Design review of an antibody Fv against acylphosphatase

The target is an acylphosphatase from Pseudomonadota, a small enzyme that hydrolyses acyl phosphates.

Target sequence: MAAGAPCGYFHEMLLHLRIYGRVQGVGFRHYLTRAARQLGLYGWVRNRSDGSVEAVACGSEEAVQQLLAWSQRGPSAAFVERVESQPWEGETPKADFVQRSTI

The site spans two target loops and the helices and strands beside them, and both chains of the Fv reach it.

Starting design: VH: EVQLVQSGAEVKKPGASVKVSCKASGYTFTSYAMHWVRQAPGQGLEWIGGIDPKYGNTKYRQKFQGRVTMTADTSTSTVYMELSSLRSEDTAVYYCARLPESDDPDNPITALAVWGQGTLVTVSS VL: DVQVTQSPSSLSASVGDRVTITCRSSQSLEDIDGYISLSWYLHKPGKAPQLLIYEVSNRFSGVPDRFSGSGSGTDFTLTISSLQPEDFATYYCMQDSYSPFTFGQGTKVEIK

Here is the predicted structure of the unmutated complex.
């Protein structure tokens, strides 16, 4: 399926996620990126120096909620302790879902 | 050489608790989660749960939720599995097991490659 | 929970035979992340299980090339191309695409 309209259009959700636990070194960014692309989401994912994973996702409410649900489980090697989510007020993602450098 | 060495056999009565240890050596203990698998006589293998020894996070199979507690002691590189309210069907060999080393953090191998020798727990009246 | 069921429960075979064991899951093992993880283990009495195959078809380090795995969706197969004396054991599949990890009930391979 082709990608939909740019992020920020009517009924689209823009969510910031912070994921805690054993979530680095377990494929989290890789599989989150694959899931987000399958769902047609725009955004990014990165590792944080405190050991957490951070993501921003934009797309339909249904797709963003599915990514959030997936993030509560993570890939099978992960041990997710908690996922914090809130609306993202920063720069709106481009038409892709990408991995970013660790900060 | 990576090794997982478990505590010795236990005999318990119904209603008691058992705590099985798994001492790890030959690798950085906190870098790998530890899983527990059991096999009852005449039965197949059953995954019980796992623990991240760095932060203490656990996953338990639902049927064991409330009866199992996994802990880790980083000073001794040892993981413990405690099972309470023992019943005769808890008689089994209990194994600790670890994922293999992976060169690719984006494609980890999640199969159970490194195993302890097993601990027989017998629950009898 | 995702159930996996092995077939057959047991078989008798001779050294040199081709052996095929199947593992069927109660639902597709592919999630939206595209990950399929099904592994095969060999288990002998008094010893710990040994990993043979991971992620459907990859042989683990040191495993002889007579062992091979295949499959997709809900149907997976372990093949031993030419059975050796050390291969008489019980074999288990395990899925870990979904939590909890679940094993098949086992397939005992006995000498004929």
């Amino acid at each position: 399926m082709a990608a939909g309209a740019p992020c920020g259009y009517f009924h689209e959700m823009l969510l910031h996620l912070r994921i805690y636990g054993r979530v680095q070194g377990v494929g989290f960014r890789h599989y989150l990126t694959r899931a987000a692309r399958q769902l047609g989401l725009y955004g990014w994912v990165r590792n944080r120096s405190d050991g957490s994973v951070e993501a921003v996702a934009c797309g339909s409410e249904e797709a963003v909620q599915q990514l959030l649900a997936w993030s509560q489980r993570g890939p099978s090697a992960a041990f997710v302790e908690r996922v914090e989510s809130q609306p993202w007020e920063g720069e709106t993602p481009k038409a892709d879902f990408v991995q970013r450098s660790t900060i | 050489e990576v090794q997982l060495v478990q505590s010795g056999a236990e005999v318990k009565k119904p209603g008691a608790s058992v705590k099985v240890s798994c001492k790890a050596s030959g690798y950085t203990f906190t870098s790998y989660a530890m899983h527990w698998v059991r096999q009852a006589p005449g039965q197949g293998l059953e995954w019980i749960g796992g623990i991240d020894p760095k932060y203490g996070n656990t996953k338990y199979r639902q049927k064991f939720q409330g009866r199992v507690t996994m802990t880790a002691d980083t000073s001794t590189s040892t993981v413990y599995m405690e099972l309470s309210s023992l019943r005769s069907e808890d008689t089994a060999v209990y194994y600790c097991a670890r994922l293999p080393e992976s060169d690719d953090p984006d494609n980890p191998i999640t199969a159970l490659a490194v195993w302890g020798q097993g601990t027989l727990v017998t629950v009898s009246s | 929970d995702v159930q996996v069921t092995q077939s057959p429960s047991s078989l008798s075979a001779s050294v040199g035979d081709r052996v095929t064991i199947t593992c069927r899951s109660s639902q597709s093992l592919e999630d939206i992340d595209g990950y399929i993880s099904l592994s095969w283990y060999l288990h002998k009495p008094g010893k710990a299980p040994q990993l043979l195959i991971y992620e459907v078809s990859n042989r683990f380090s040191g495993v002889p090339d007579r062992f091979s795995g295949s499959g997709s969706g809900t149907d997976f197969t372990l093949t031993i191309s030419s059975l050796q004396p050390e291969d008489f054991a019980t074999y288990y599949c395990m899925q870990d695409s979904y939590s909890p990890f679940t094993f098949g009930q086992g397939t005992k391979v006995e000498i004929k």

Numbering runs sequentially along each chain rather than by an antibody scheme. All structures and binding outcomes here are computed, and none comes from an assay. Each mutant is built on and compared with the reference, the best design so far.

The first mutant pairs heavy-chain T30E and K59S. T30 makes a backbone hydrogen bond with target R22, while K59 bonds to the backbone of target S76 and A78 and lies against F79. The predicted consequence is weakened binding, and no reliable pose emerges. Serine may be too short to replace lysine's bonds, though T30E could also be responsible.

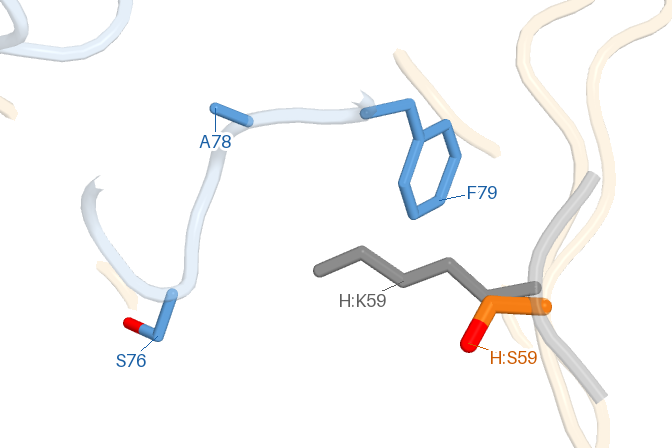
Heavy-chain K59S beside target S76, A78 and F79, with the old side chain gray, the new one orange and target residues blue. Throughout, dashed lines are the polar contacts of just the one model drawn; only those that persist from model to model count as bonds in the text.

Heavy-chain S31L and Y32W enlarge two neighbors of target R22, which shares a backbone hydrogen bond with S31 and only grazes Y32. Basically, the pair pushes predicted binding downward. The modelled complex is uncertain, but there may be little room for bulk beside this arginine.

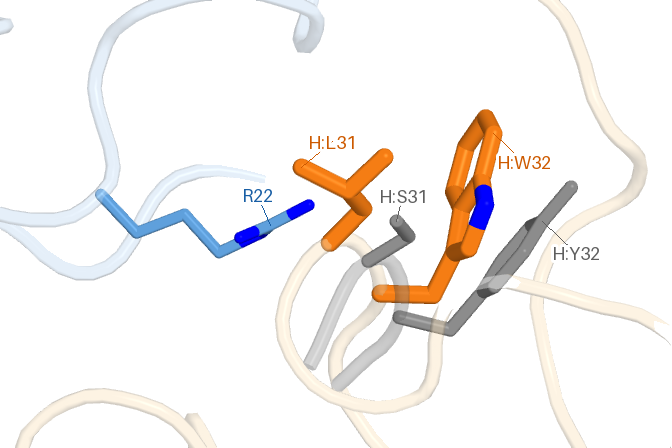
Heavy-chain S31L and Y32W beside target R22.

Heavy-chain Y55W changes a residue that skims target G21, and light-chain D96L one with a backbone hydrogen bond to target S76. All told, this mutant is predicted to bind about as well as the reference, which stays. Both contacts persist, and heavy-chain L99 now meets target A77. Neither original contact seems to require its particular side chain.

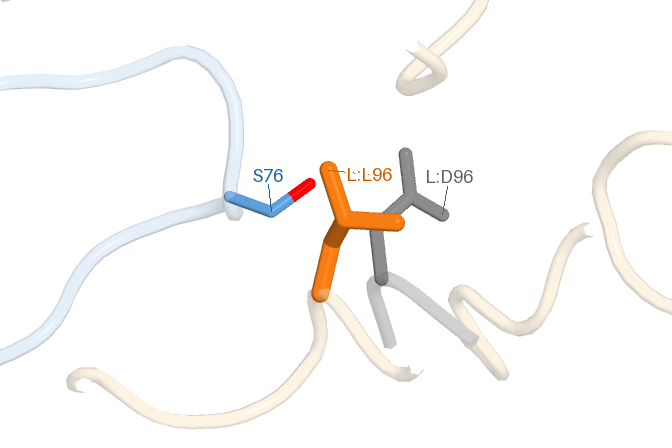
Light-chain D96L beside target S76.

Heavy-chain K59I removes the amine that bonds to the backbone of target S76 and A78, while light-chain D96S alters another partner of S76. The computed consequence is weaker binding, without a dependable pose. Isoleucine, like serine, cannot make lysine's bonds, which would fit both K59 results, although neither isolates the position.

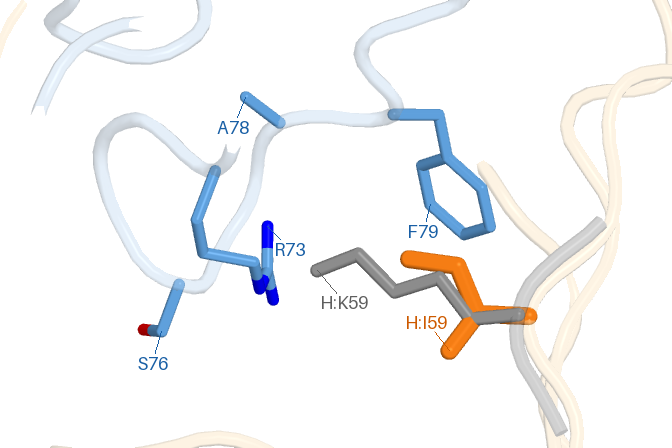
Heavy-chain K59I with target R73, S76, A78 and F79.

Heavy-chain D52N neutralizes an aspartate that forms a salt bridge with target R22 and touches F79. Alongside it, light-chain Y35F takes the hydroxyl off a ring resting against target Y31. Basically, these substitutions lower expected binding. The geometry is unresolved, so losing the charge pair is a plausible cause, but the hydroxyl may also matter.

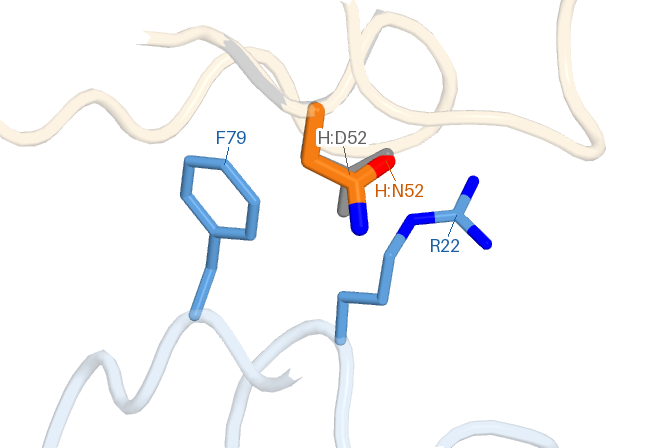
Heavy-chain D52N laid onto the reference pose, with target R22 and F79.

Light-chain D33L and F101L come next. D33 contacts target Y31 and has hydrogen bonds with R34 and W70, whereas F101 only brushes S76. All told, the mutant is modelled as binding more weakly, and it cannot be placed reliably. Leucine may serve poorly in place of either the polar aspartate or the broad ring.

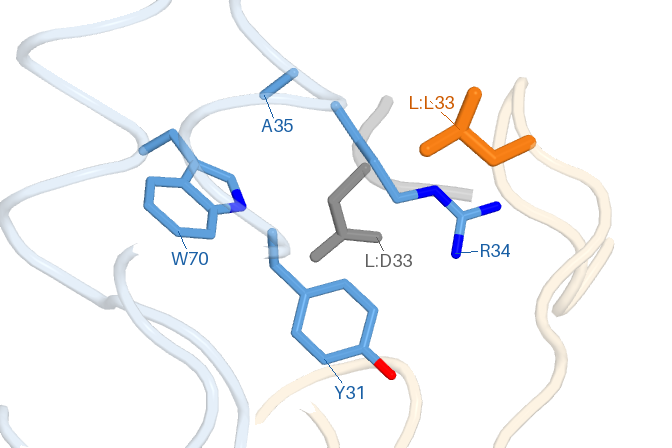
Light-chain D33L laid onto the reference pose, with target Y31, R34, A35 and W70.

Heavy-chain A33Y enlarges an alanine lying against target F79, and heavy-chain P105H replaces a proline whose backbone bonds to that of target G27. The consequence is a drop in predicted binding, with no settled pose. Tyrosine may crowd F79, or the third heavy-chain loop may lose useful rigidity.

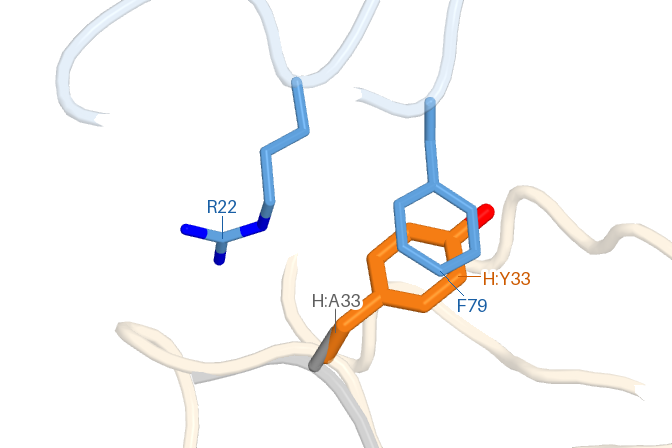
Heavy-chain A33Y laid onto the reference pose, with target R22 and F79.

Heavy-chain A33Y appears again with heavy-chain T58Y, where threonine makes only glancing contact with target F79. Basically, this pairing sends predicted binding down, and the pose is again uncertain. Two losses sharing A33Y suggest, without proving, that position 33 needs to stay small.

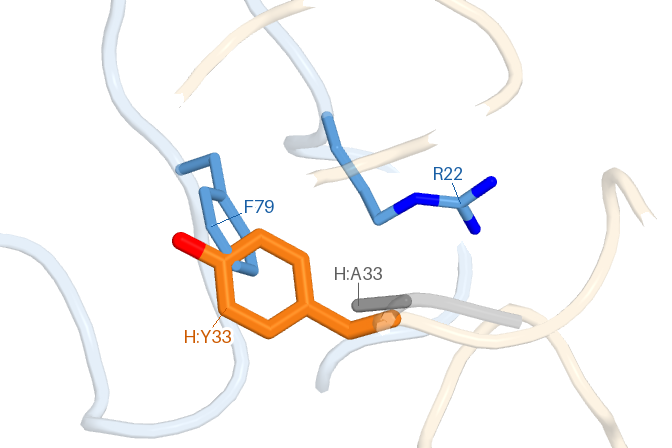
Heavy-chain A33Y from this mutant, overlaid on the reference pose near target R22 and F79.

Light-chain Y35L removes the ring against target Y31, and light-chain D96P changes a residue with a backbone hydrogen bond to target S76. All told, the mutant is expected to bind less strongly. No trustworthy contacts emerge, but lost aromatic packing and a backbone constrained by proline are both possible causes.

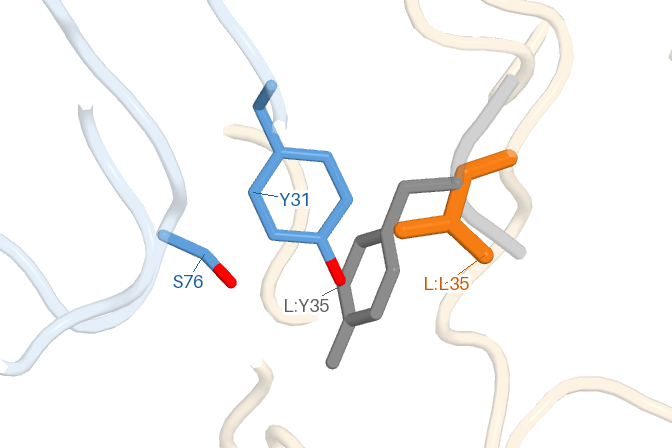
Light-chain Y35L with target Y31 and S76.

Heavy-chain H35V and N57I both sit near target F79, which H35 grazes and N57 lies against. The predicted consequence is strengthened binding, and this mutant becomes the reference. I57 contacts target G21, F79 and E81, while V35 has no stable contact. Elsewhere, heavy-chain L99 reaches F79 and light-chain D31 bonds to target H30, though heavy-chain T30 loses its bond to R22. Isoleucine probably covers the nonpolar parts of these strands better than asparagine, but V35 may contribute indirectly.

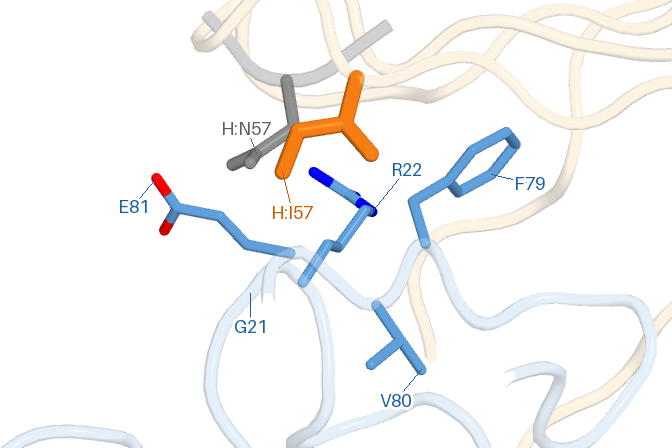
Heavy-chain N57I with target G21, R22, F79, V80 and E81.

Light-chain D96E and F101Y each extend a side chain. In the new reference, D96 has hydrogen bonds with target Y31 and S76, and F101 meets S76 through packing and a backbone hydrogen bond. Basically, the two push computed binding downward. The pose is unreliable, though a tight fit around S76 could explain why such conservative substitutions are costly.

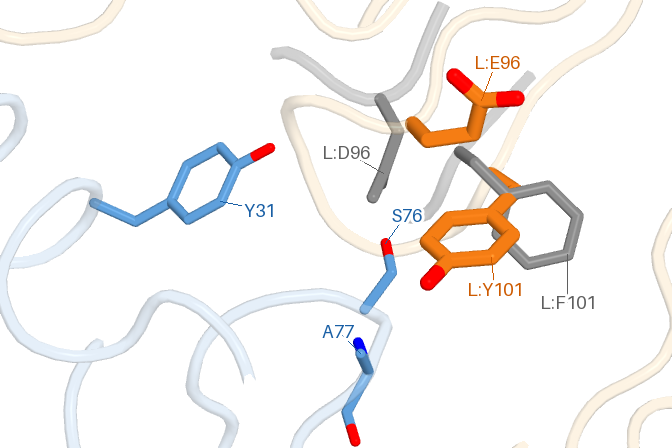
Light-chain D96E and F101Y laid onto the reference pose, with target Y31, S76 and A77.

Heavy-chain G50R alone replaces a glycine that scarcely reaches target F79. All told, the G50R mutant is predicted to bind far more weakly, and no convincing complex forms. A long, charged side chain probably cannot fit here, and it may be repelled by this arginine-rich site.

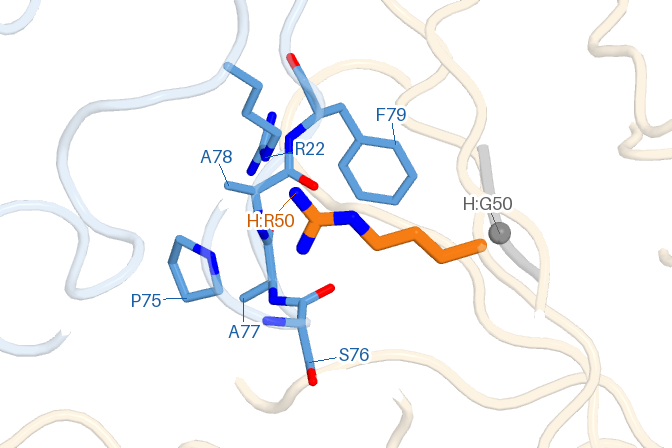
Heavy-chain G50R laid onto the reference pose, with target R22 and P75 through F79.

Heavy-chain G50S and P105E alter residues in faint contact with target F79 and R29, respectively. The modelled consequence is weakened binding. S50 still only grazes F79, E105 finds no lasting partner, and the pose shifts. Light-chain D31 gains a salt bridge to target R73, but heavy-chain K59 loses its bonds to the backbone of P75 and S76, and heavy-chain L99 leaves F79. Those losses may outweigh the gains, and either substitution could drive the shift.

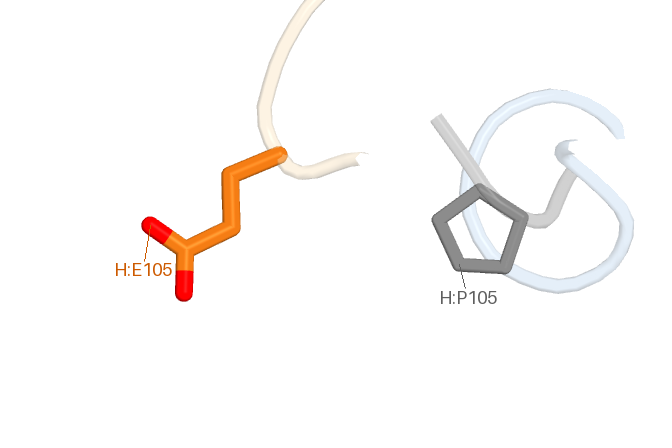
Heavy-chain P105E, with the reference laid onto the new pose and no target residue near enough to draw.

Heavy-chain L99I reshapes a side chain touching target A77 and F79, while light-chain D96P replaces a hydrogen-bond partner of target Y31 and S76. Basically, the combination drives predicted binding sharply downward and leaves the pose in doubt. Both D96P mutants lose ground, so proline may distort the third light-chain loop, though isoleucine's branching could add to the cost.

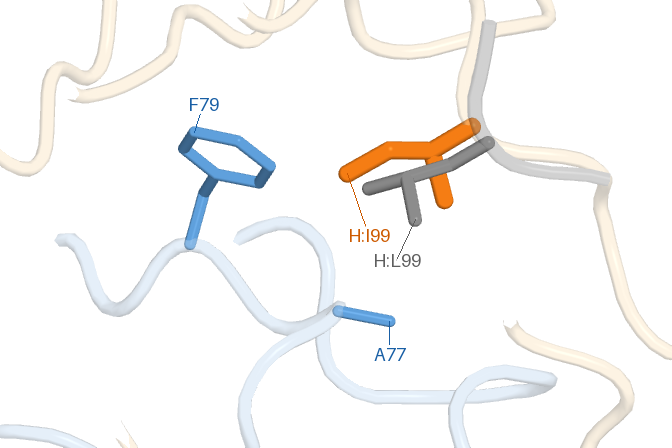
Heavy-chain L99I with target A77 and F79.

Light-chain P100E alone replaces a proline that lightly touches target S76. All told, the P100E mutant is predicted to bind far more strongly, and it becomes the reference. E100 forms a salt bridge with target R73 and a backbone hydrogen bond with S76. Heavy-chain K59 also engages R73 and heavy-chain I57 reaches V80, while light-chain D96 gives up bonds to Y31 and S76. The gain belongs to this one substitution and likely reflects the new charge pair, perhaps helped by a freer backbone.

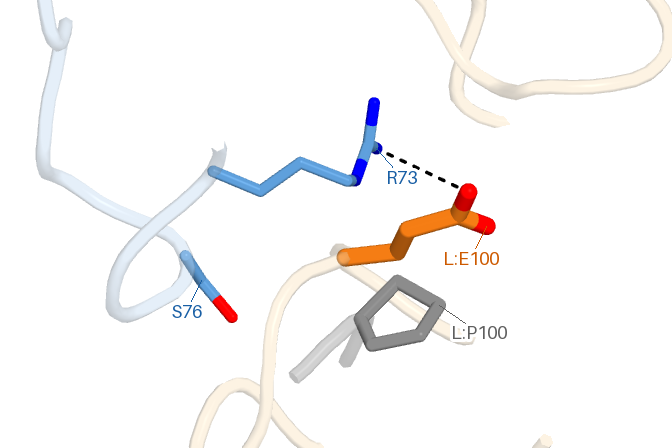
Light-chain P100E with target R73 and S76.

Heavy-chain V35H restores the original histidine, and heavy-chain N107Y adds a ring to the third loop. Neither outgoing residue holds a steady target contact in the reference. The consequence is stronger predicted binding, and both substitutions are kept. H35 rests against target F79 and Y107 against H30. Heavy-chain P105 and D106 gain backbone hydrogen bonds with target R29 and H30, respectively, while heavy-chain L99 loses contact with F79. Ring packing at either position may explain the gain.

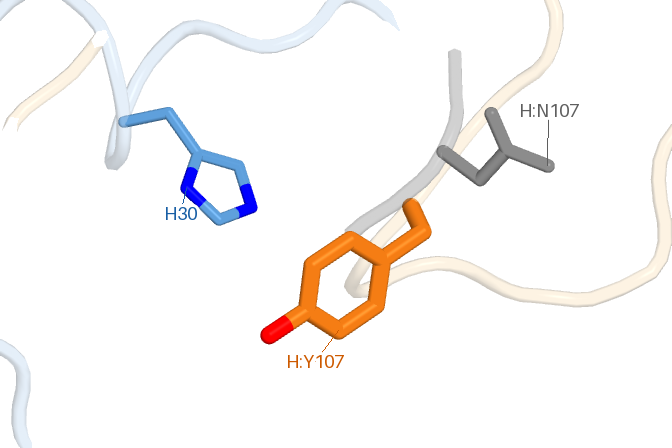
Heavy-chain N107Y beside target H30.

This last mutant is the best design overall and is predicted to bind far more strongly than the start, with a confidently modelled interface. It carries heavy-chain N57I and N107Y and light-chain P100E.

Final design: VH: EVQLVQSGAEVKKPGASVKVSCKASGYTFTSYAMHWVRQAPGQGLEWIGGIDPKYGITKYRQKFQGRVTMTADTSTSTVYMELSSLRSEDTAVYYCARLPESDDPDYPITALAVWGQGTLVTVSS VL: DVQVTQSPSSLSASVGDRVTITCRSSQSLEDIDGYISLSWYLHKPGKAPQLLIYEVSNRFSGVPDRFSGSGSGTDFTLTISSLQPEDFATYYCMQDSYSEFTFGQGTKVEIK

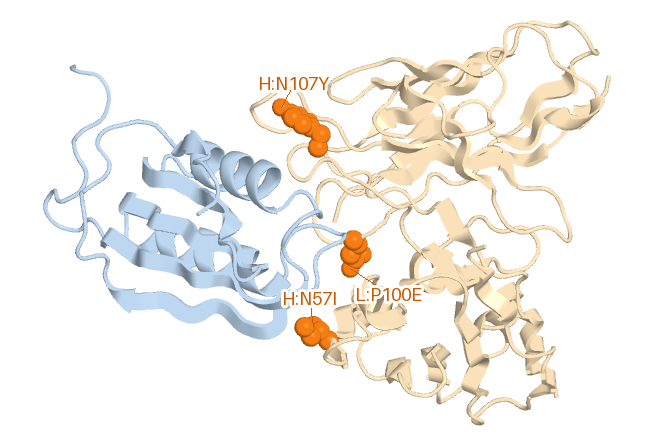
The final complex, with the target pale blue, the binder pale orange and side chains that differ from the start as orange spheres.

The predictions favor acidic side chains placed against the target's arginines. The clearest case is light-chain E100 at R73, while heavy-chain D52 pairs with R22 and heavy-chain D106, never varied, with R29. Around target F79 they favor a close-fitting heavy-chain surface of small A33 and G50, the H35 ring and hydrophobic I57, with K59 long and polar enough to bond to the target backbone between R73 and A78. On the helix bearing target H30 and Y31, they favor aromatic rings at heavy-chain 107 and light-chain 35.

The predictions argue most directly against arginine at heavy-chain 50. On the weaker evidence of paired substitutions, they also disfavor added bulk at heavy-chain 31 to 33, removing the charge of heavy-chain D52 or K59, and proline at light-chain 96.